# Designing a nanobody against an AraC family transcriptional regulator

The target is an AraC family transcriptional regulator from Bacteroidales.

Target sequence: MDNGLTRDRTAEMIGTNRTYLSRVINEKTGMSFVNYLNSYRIEKALEILSDTDDDTPLKAIGPAVGFSSMSTFYKLFQEKVGMTPTKYRQKIIEISKNDNLTKSA

Starting nanobody, numbered sequentially along the chain: QVQLVESGGGLVQPGGSLRLSCAASGSSSSFIRWGWYRQAPGEQRESVASMRSSGRIRYADSVKGRFTISRDNAKNTVALQMNSLKPEDTAVYYCHAADIIGFKLQHYWGQGTQVTVSS

Predicted structure:
Amino acid sequence: MDNGLTRDRTAEMIGTNRTYLSRVINEKTGMSFVNYLNSYRIEKALEILSDTDDDTPLKAIGPAVGFSSMSTFYKLFQEKVGMTPTKYRQKIIEISKNDNLTKSA
Amino acid sequence: QVQLVESGGGLVQPGGSLRLSCAASGSSSSFIRWGWYRQAPGEQRESVASMRSSGRIRYADSVKGRFTISRDNAKNTVALQMNSLKPEDTAVYYCHAADIIGFKLQHYWGQGTQVTVSS
Repeated sequence: MDNGLTRDRTAEMIGTNRTYLSRVINEKTGMSFVNYLNSYRIEKALEILSDTDDDTPLKAIGPAVGFSSMSTFYKLFQEKVGMTPTKYRQKIIEISKNDNLTKSA
Repeated sequence: QVQLVESGGGLVQPGGSLRLSCAASGSSSSFIRWGWYRQAPGEQRESVASMRSSGRIRYADSVKGRFTISRDNAKNTVALQMNSLKPEDTAVYYCHAADIIGFKLQHYWGQGTQVTVSS
């Protein structure tokens, strides 16, 4: 039984078993360990950026979700989400102001 | 095919209590956020309470100390306990949930349940 936080913690704590974790992740998801980890980190960044009540500064979001480099964070976010973190947050704020929350489809 | 269904709304006297419940159905296992919003006639919809998957909870200032959001993971439901109700709490209350699918934020809304606080 494996939760997302448990997998991240296990990989961080065990370090030396990275090869084993890479194999399991690749077998279950078709992704490299690094790609899987970065996908999870980008999802966590999306959680923060999508919350209009969360005022975490943009410069703090990358480190908070595990990136050591802001340029890497921005590059991967753009690659996976299709826009920069800055533009994403601006868009969420603009939607919140203009639409006042629409019905789900 | 996630669907949110609210229940527990109704007419209550000032000072009374109501408990709203929202049940999620469909294949979604877990949301990153649950919330309650309300909209009174002629007003913009406003956030009342929210809960993140981390357990972080936020309330609107107008309801702090009177309303409590809670979650029952076993039943996949979220509830809003509303105590010390006032006429200004009269509104349609909407359940909200969000999830991230394919790096996109997906929002789900219930149809709303009416709460009326009147003598």

All structures and binding outcomes here are computed estimates, and none has been measured.

## Mutant 1

With Arg33 to Met in CDR1 and Phe103 to Asn in CDR3, the binder's predicted affinity moves downward. In the starting design, Arg33 has no stable contact, while Phe103 lies against target Ser39, Ile42, Glu43, Leu46, Lys80 and Val81. The mutant cannot be placed reliably. A small amide is probably a poor match for that largely nonpolar helical patch, though either change could contribute. We keep the starting design.

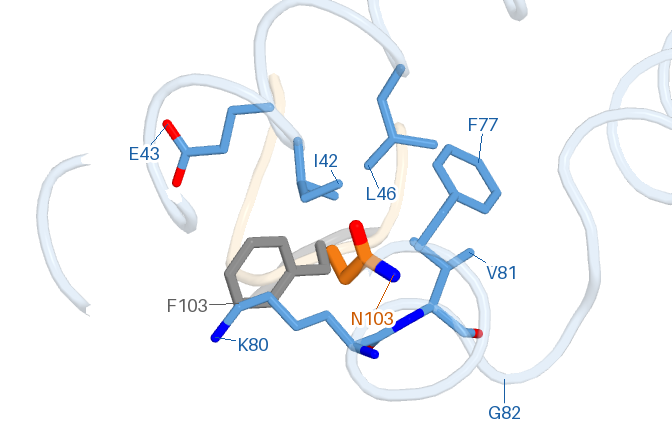
Phe103 to Asn, overlaid on the earlier pose near target Ile42, Leu46 and Val81, with the old side chain gray, the new one orange and target residues blue. Only one of the repeated predictions is pictured each time, with dashes for its possible hydrogen bonds; the description keeps to bonds found in a majority of the models.

## Mutant 2

Under His107 to Gln in CDR3, predicted binding is far better. Neither side chain holds a contact with the target. The binder shifts, and its Ile100 leaves target Glu47, but the contacts do not explain the gain. This mutant becomes the current lead.

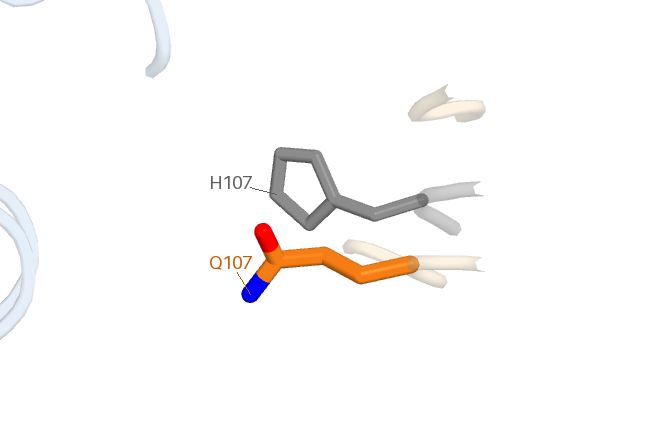
His107 to Gln, with no target residue near enough to show.

## Mutant 3

Put simply, Ser30 to Arg and Arg33 to Lys, both in CDR1, are expected to make the binder stick more tightly. Neither position engages the target before or after, so the effect looks indirect. The binder resettles with framework Tyr37 against target Asp99 and framework Gln44 against target Leu101. Its Arg52 gains a hydrogen bond to the backbone of target Ser50, while its Arg58 loses one to the backbone of target Asp53. Both changes enter the current lead.

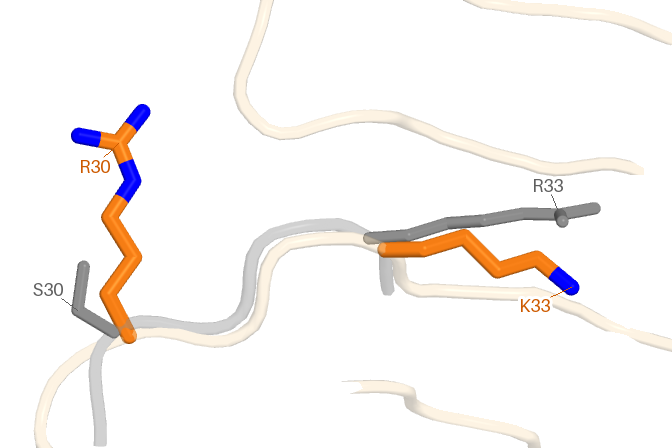
Arg33 to Lys and Ser30 to Arg, with no target residue within drawing range.

## Mutant 4

Combining Arg52 to Lys in CDR2 with Phe103 to Leu in CDR3 sharply reduces predicted affinity. Arg52 had supplied that backbone hydrogen bond and a salt bridge to target Asp51, and Phe103 had covered the helical patch. No dependable pose emerges. Charge and hydrophobicity are retained, so the shape of the guanidinium or the ring may matter. The current lead stands.

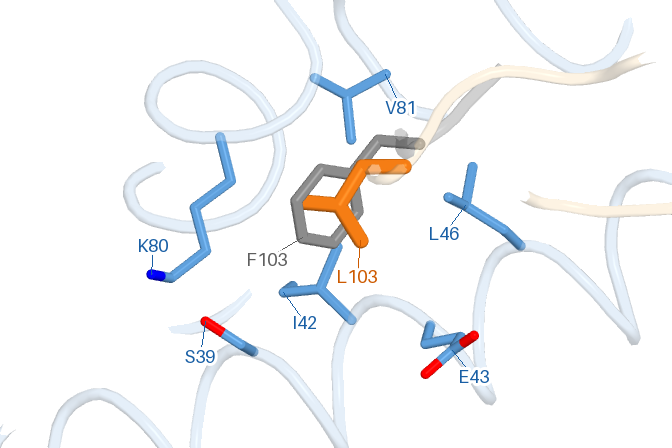
Phe103 to Leu beside target Ile42, Leu46, Lys80 and Val81.

## Mutant 5

If the binder takes on Arg56 to Lys in CDR2 and Phe103 to Leu, its modelled engagement will likely be severely impaired. In the current lead, Arg56 pairs with target Asp51 and rests on target Asp53. Again the pose is uncertain. The leucine shared with the previous mutant is the natural suspect, although it is never tested alone. Neither change is kept.

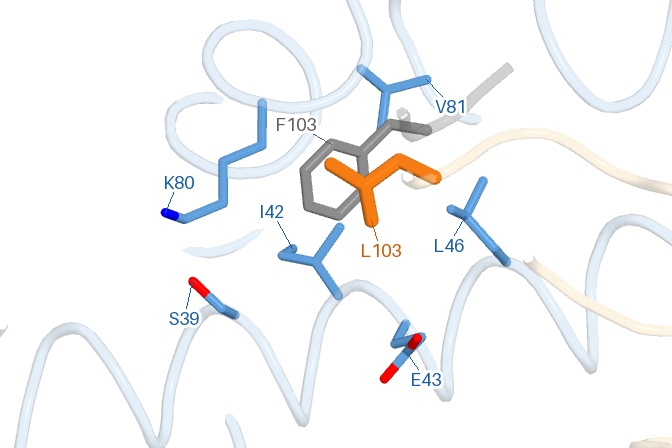
Phe103 to Leu facing target Ser39, Ile42, Glu43 and Leu46.

## Mutant 6

Under Arg58 to Asn in CDR2, computed affinity moves steeply downward. Arginine lies along target Asp53 and forms a salt bridge with it, whereas the short, neutral asparagine only grazes it. Framework Trp109 also loses target Asp99. This single change suggests that reach and positive charge are valuable beside the target's acidic loop, and Arg58 stays.

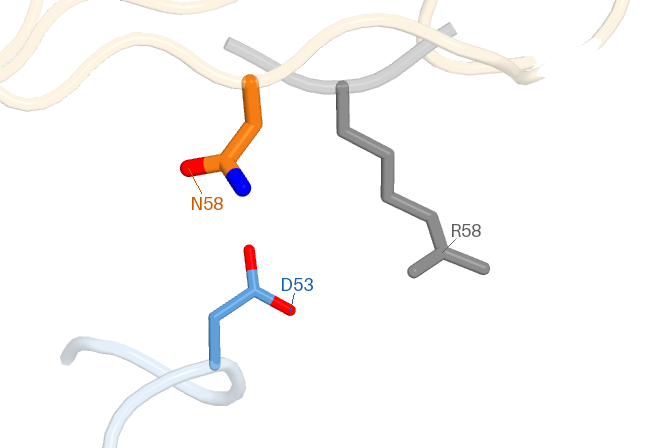
Arg58 to Asn next to target Asp53.

## Mutant 7

With Ser28 to Thr in CDR1 and Arg56 to Ser, predicted binding is much worse. Position 28 stays off the interface, and Ser56 keeps neither of the arginine's contacts with target Asp51 and Asp53. The binder moves, bringing its Leu105 onto target Ser50 but losing the Arg52 backbone bond and the contacts of Tyr37 and Trp109 with target Asp99. The missing charge pair is a plausible cause, and the mutant is set aside.

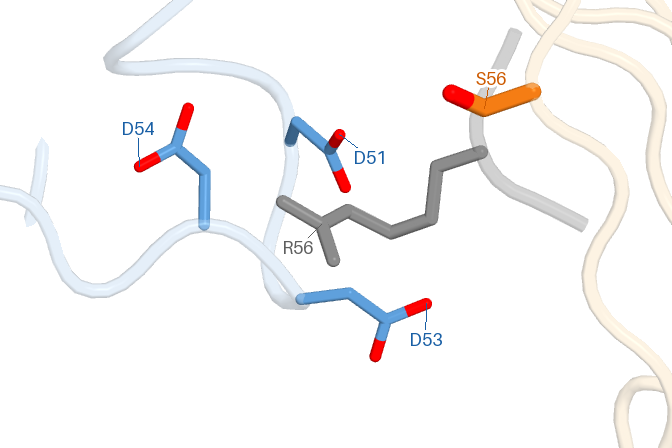
Arg56 to Ser near target Asp51, Asp53 and Asp54.

## Mutant 8

Arg58 to Lys together with Gln107 to His is predicted to loosen the binder's hold. Lysine preserves both the packing and the salt bridge at target Asp53. Histidine lacks the glutamine's glancing contact with target Ile95 and Asp99. As the pose shifts, binder Ile100 regains target Glu47, while Tyr37 and Trp109 leave target Asp99. Undoing the change from mutant 2 could account for the decline, but lysine may share in it. The current lead is unchanged.

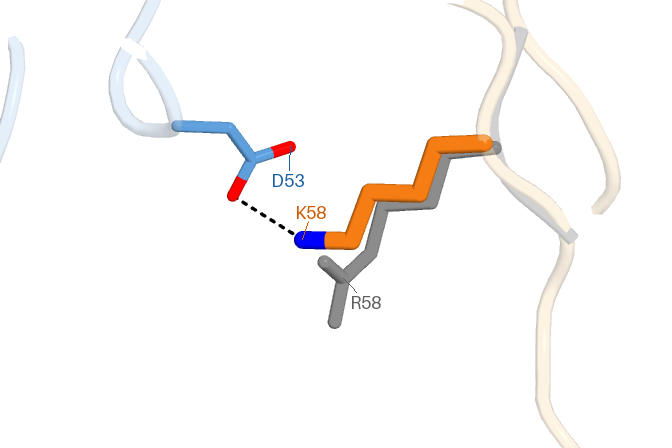
Arg58 to Lys alongside target Asp53.

## Mutant 9

The CDR3 changes Ile100 to Leu and Gln107 to Asn greatly reduce expected affinity. Leucine sits against target Leu46, as isoleucine did, but the shorter asparagine no longer brushes target Ile95 and Asp99. The binder shifts, again pulling Tyr37 and Trp109 off target Asp99. Side-chain shape may matter at either position, though these modest losses hardly explain so large a drop. We discard both changes.

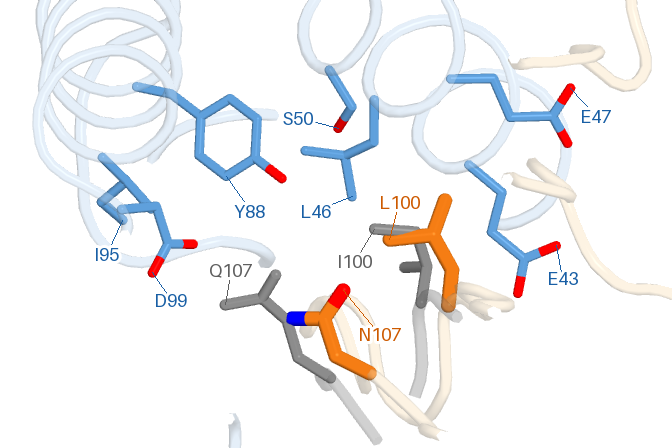
Ile100 to Leu and Gln107 to Asn, with target Leu46, Ile95 and Asp99 among the residues shown.

## Mutant 10

Given Ser53 to Lys and Arg58 to Tyr in CDR2, engagement is predicted to be impaired. Lys53 replaces the serine's hydrogen bond to target Glu47 with a salt bridge. Tyr58 still lies on target Asp53 but has no charge to offer it. In the shifted pose, binder Lys33 pairs with target Asp51 and Asp53, and Arg52 with Asp53, while the Tyr37 and Gln44 contacts and the Arg52 backbone bond disappear. The new salt bridges apparently fail to cover the losses, so the current lead remains.

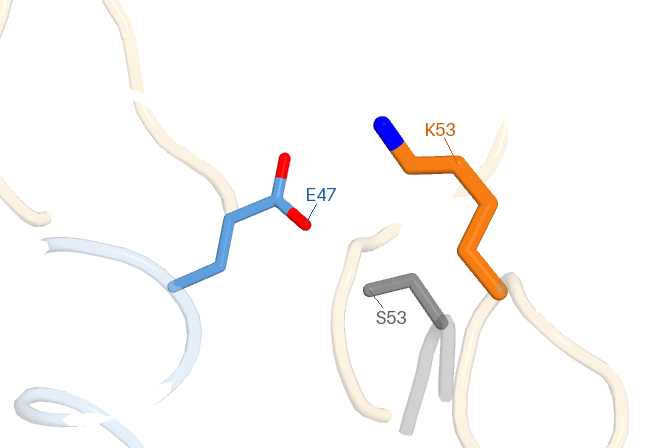
Ser53 to Lys opposite target Glu47.

## Mutant 11

Under Ser53 to Lys and Arg58 to Asn, modelled affinity moves downward. Lys53 again pairs with target Glu47, and Asn58 touches target Asp53 without a salt bridge. Binder Arg52 picks up that aspartate but loses its backbone bond, and Arg56 stops resting on it. The decline is milder than with Asn58 alone, so lysine may partly compensate here. Neither change goes forward.

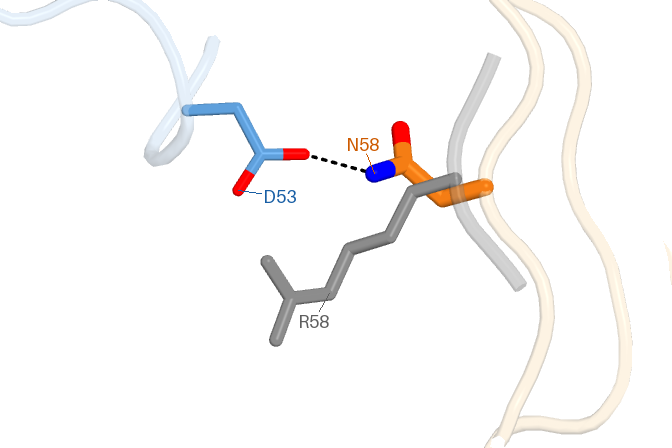
Arg58 to Asn beside target Asp53.

## Mutant 12

With Arg58 to Gln and Phe103 to Gln, computed binding is far worse. Neutral amides replace both the charged partner of target Asp53 and the ring on the helical patch, and no convincing placement is found. Removing two different kinds of anchor probably leaves too little to orient the binder. We stay with the current lead.

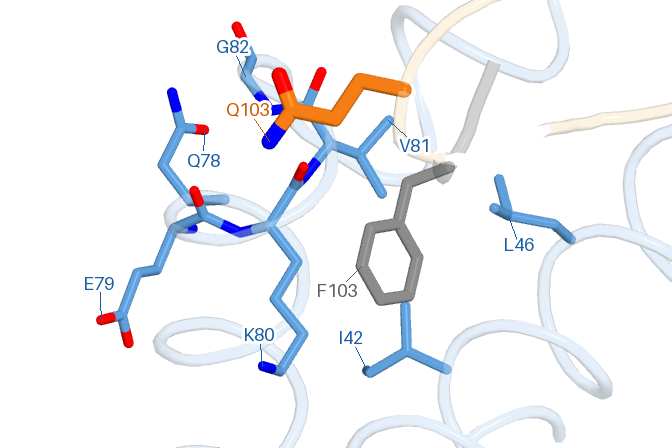
Phe103 to Gln, superposed on the earlier pose near target Ile42, Leu46, Lys80 and Val81.

## Mutant 13

Arg56 to Thr is expected to make the binder stick less tightly. Threonine holds neither target Asp51 nor Asp53. Binder Arg58 takes up a salt bridge to Asp51, perhaps cushioning the loss, but the Tyr37 contact and the Arg52 backbone bond go. With only one change made, this is the cleanest evidence for the value of Arg56, which we retain.

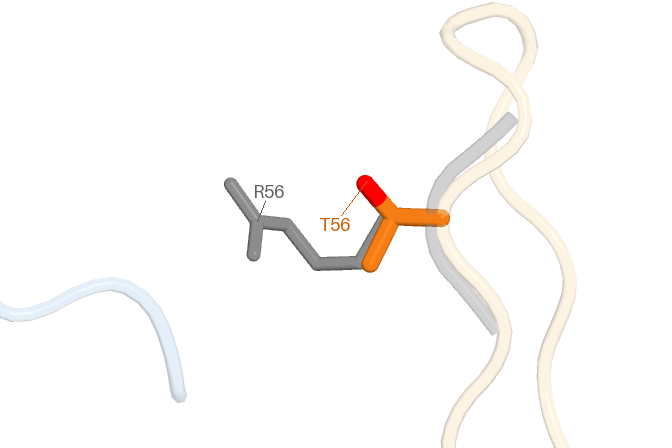
Arg56 to Thr, with the old binder overlaid on the new pose and no target residue close enough to show.

## Mutant 14

Pairing Arg56 to Asn with Gln107 to Val reduces predicted affinity. Asparagine gives up the contacts with the acidic loop, and valine loses the light touch on target Ile95 and Asp99. The binder shifts, costing Tyr37 its contact and Arg52 both its backbone bond and its packing against target Asp51. Both replacements may simply be too short, and neither is adopted.

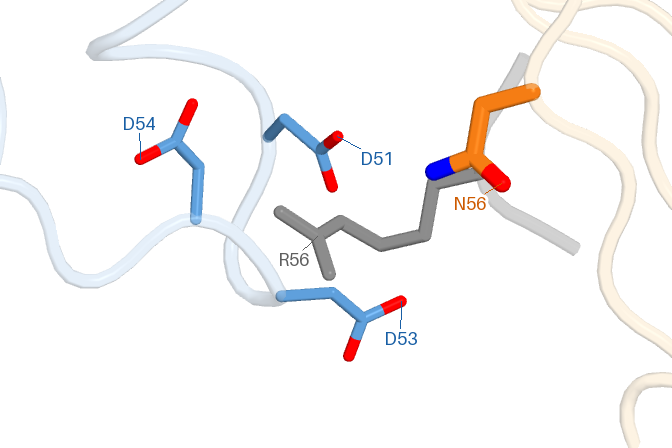
Arg56 to Asn near target Asp51, Asp53 and Asp54.

## Mutant 15

If the binder carries Arg56 to Leu and Ile100 to Val, its modelled engagement is strongly impaired. Leucine cannot pair with an aspartate and makes no lasting contact. Valine keeps target Leu46 and adds Glu47. In the new pose, binder Ser50 and Arg58 hydrogen bond to target Asp53, and Leu105 meets target Ser50. However, the Tyr37 contact and the hydrogen bonds from binder Arg52 and Ser53 are lost. Removing Arg56 probably contributes, while valine's share is unresolved. The current lead holds.

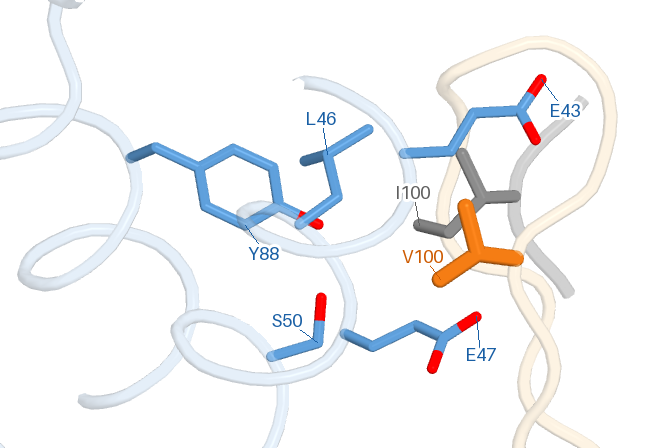
Ile100 to Val among target Glu43, Leu46, Glu47 and Ser50.

## Mutant 16

Under Ser53 to Thr and Arg56 to His, predicted affinity falls a long way. Threonine drops the hydrogen bond to target Glu47 despite keeping a hydroxyl. Histidine, shorter than arginine and mostly uncharged, loses target Asp51 and Asp53. The pose moves, shedding the Tyr37 and Gln44 contacts and the Arg52 backbone bond. CDR2 seems to have given up too much of its polar grip, and we keep neither change.

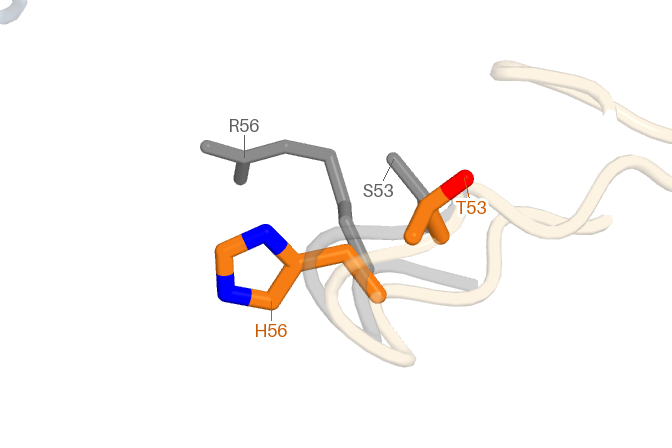
Arg56 to His and Ser53 to Thr, with the old binder superposed on the new pose and no target residue in range.

## Mutant 17

With Ser53 to Arg, expected binding is worse. The hydrogen bond to target Glu47 becomes a salt bridge, while binder Tyr37 loses target Asp99. An exposed charge pair may repay little of its cost in desolvation and lost flexibility, so it need not beat a small hydroxyl when the rest of CDR2 is intact. Ser53 stays.

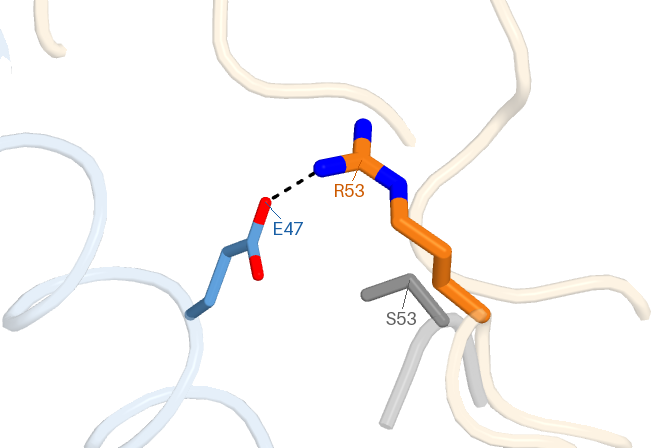
Ser53 to Arg facing target Glu47.

## Mutant 18

Put simply, the binder changes Ile32 to Phe in CDR1 and Asp99 to Ala in CDR3 are predicted to tighten its hold. Phenylalanine lies against target Glu47, as isoleucine did, and binder position 99 makes no stable contact in either form. The pose adjusts so that Lys33 pairs with target Asp51, Arg52 pairs with target Asp53, and Leu105 meets target Ser50. The Tyr37 contact goes, as do the Arg52 backbone bond and its packing on Asp51. A broader side chain and one less negative charge near an acidic surface could each help, but their effects cannot be separated. Both changes are kept.

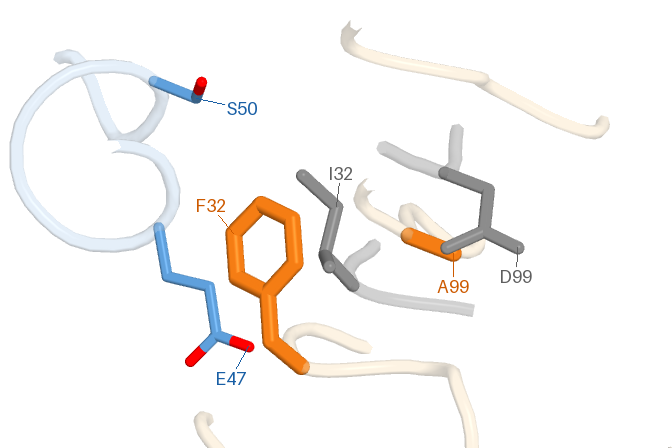
Ile32 to Phe and Asp99 to Ala, shown with target Glu47 and Ser50.

## The final design and what the target wants

Mutant 18 is the best design overall, carrying Ser30 to Arg, Ile32 to Phe, Arg33 to Lys, Asp99 to Ala and His107 to Gln. It is predicted to bind far better than the starting nanobody, with a confidently modelled interface.

Final sequence: QVQLVESGGGLVQPGGSLRLSCAASGSSSRFFKWGWYRQAPGEQRESVASMRSSGRIRYADSVKGRFTISRDNAKNTVALQMNSLKPEDTAVYYCHAAAIIGFKLQQYWGQGTQVTVSS

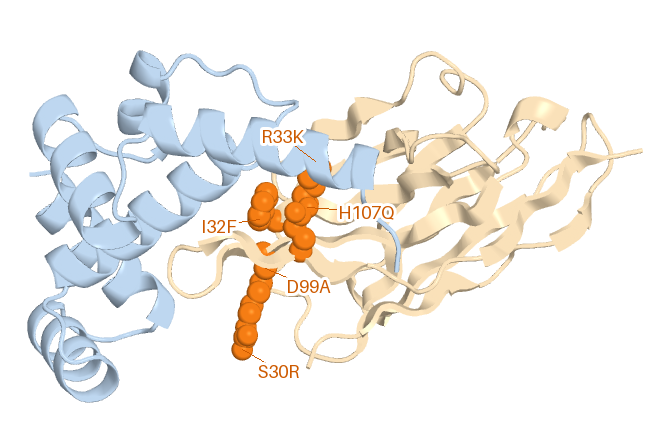
The final complex, with the target pale blue, the binder pale orange and the side chains that differ from the start as orange spheres.

The predictions favor long, positively charged side chains facing the target's acidic loop. Binder Lys33, Arg52 and Arg56 pair with target Asp51, and Arg52 and Arg58 with target Asp53. Single changes support arginine at 56 and 58 most directly.

On the target's helices, they favor nonpolar packing. Binder Phe103 covers Ser39, Ile42, Leu46 and Lys80, Ile100 meets Glu43 and Leu46, Leu105 meets Ser50 and Ile92, and Phe32 rests on Glu47. Every mutant lacking Phe103 loses a reliable pose, although each also carries a second change.

Glutamine is preferred at binder position 107, where it ends up hydrogen bonded to target Asp99, and framework Gln44 adds a contact with target Leu101. The predictions argue against shortening or neutralizing the CDR2 arginines, giving up the ring at 103, or enlarging binder Ser53 merely to gain a salt bridge.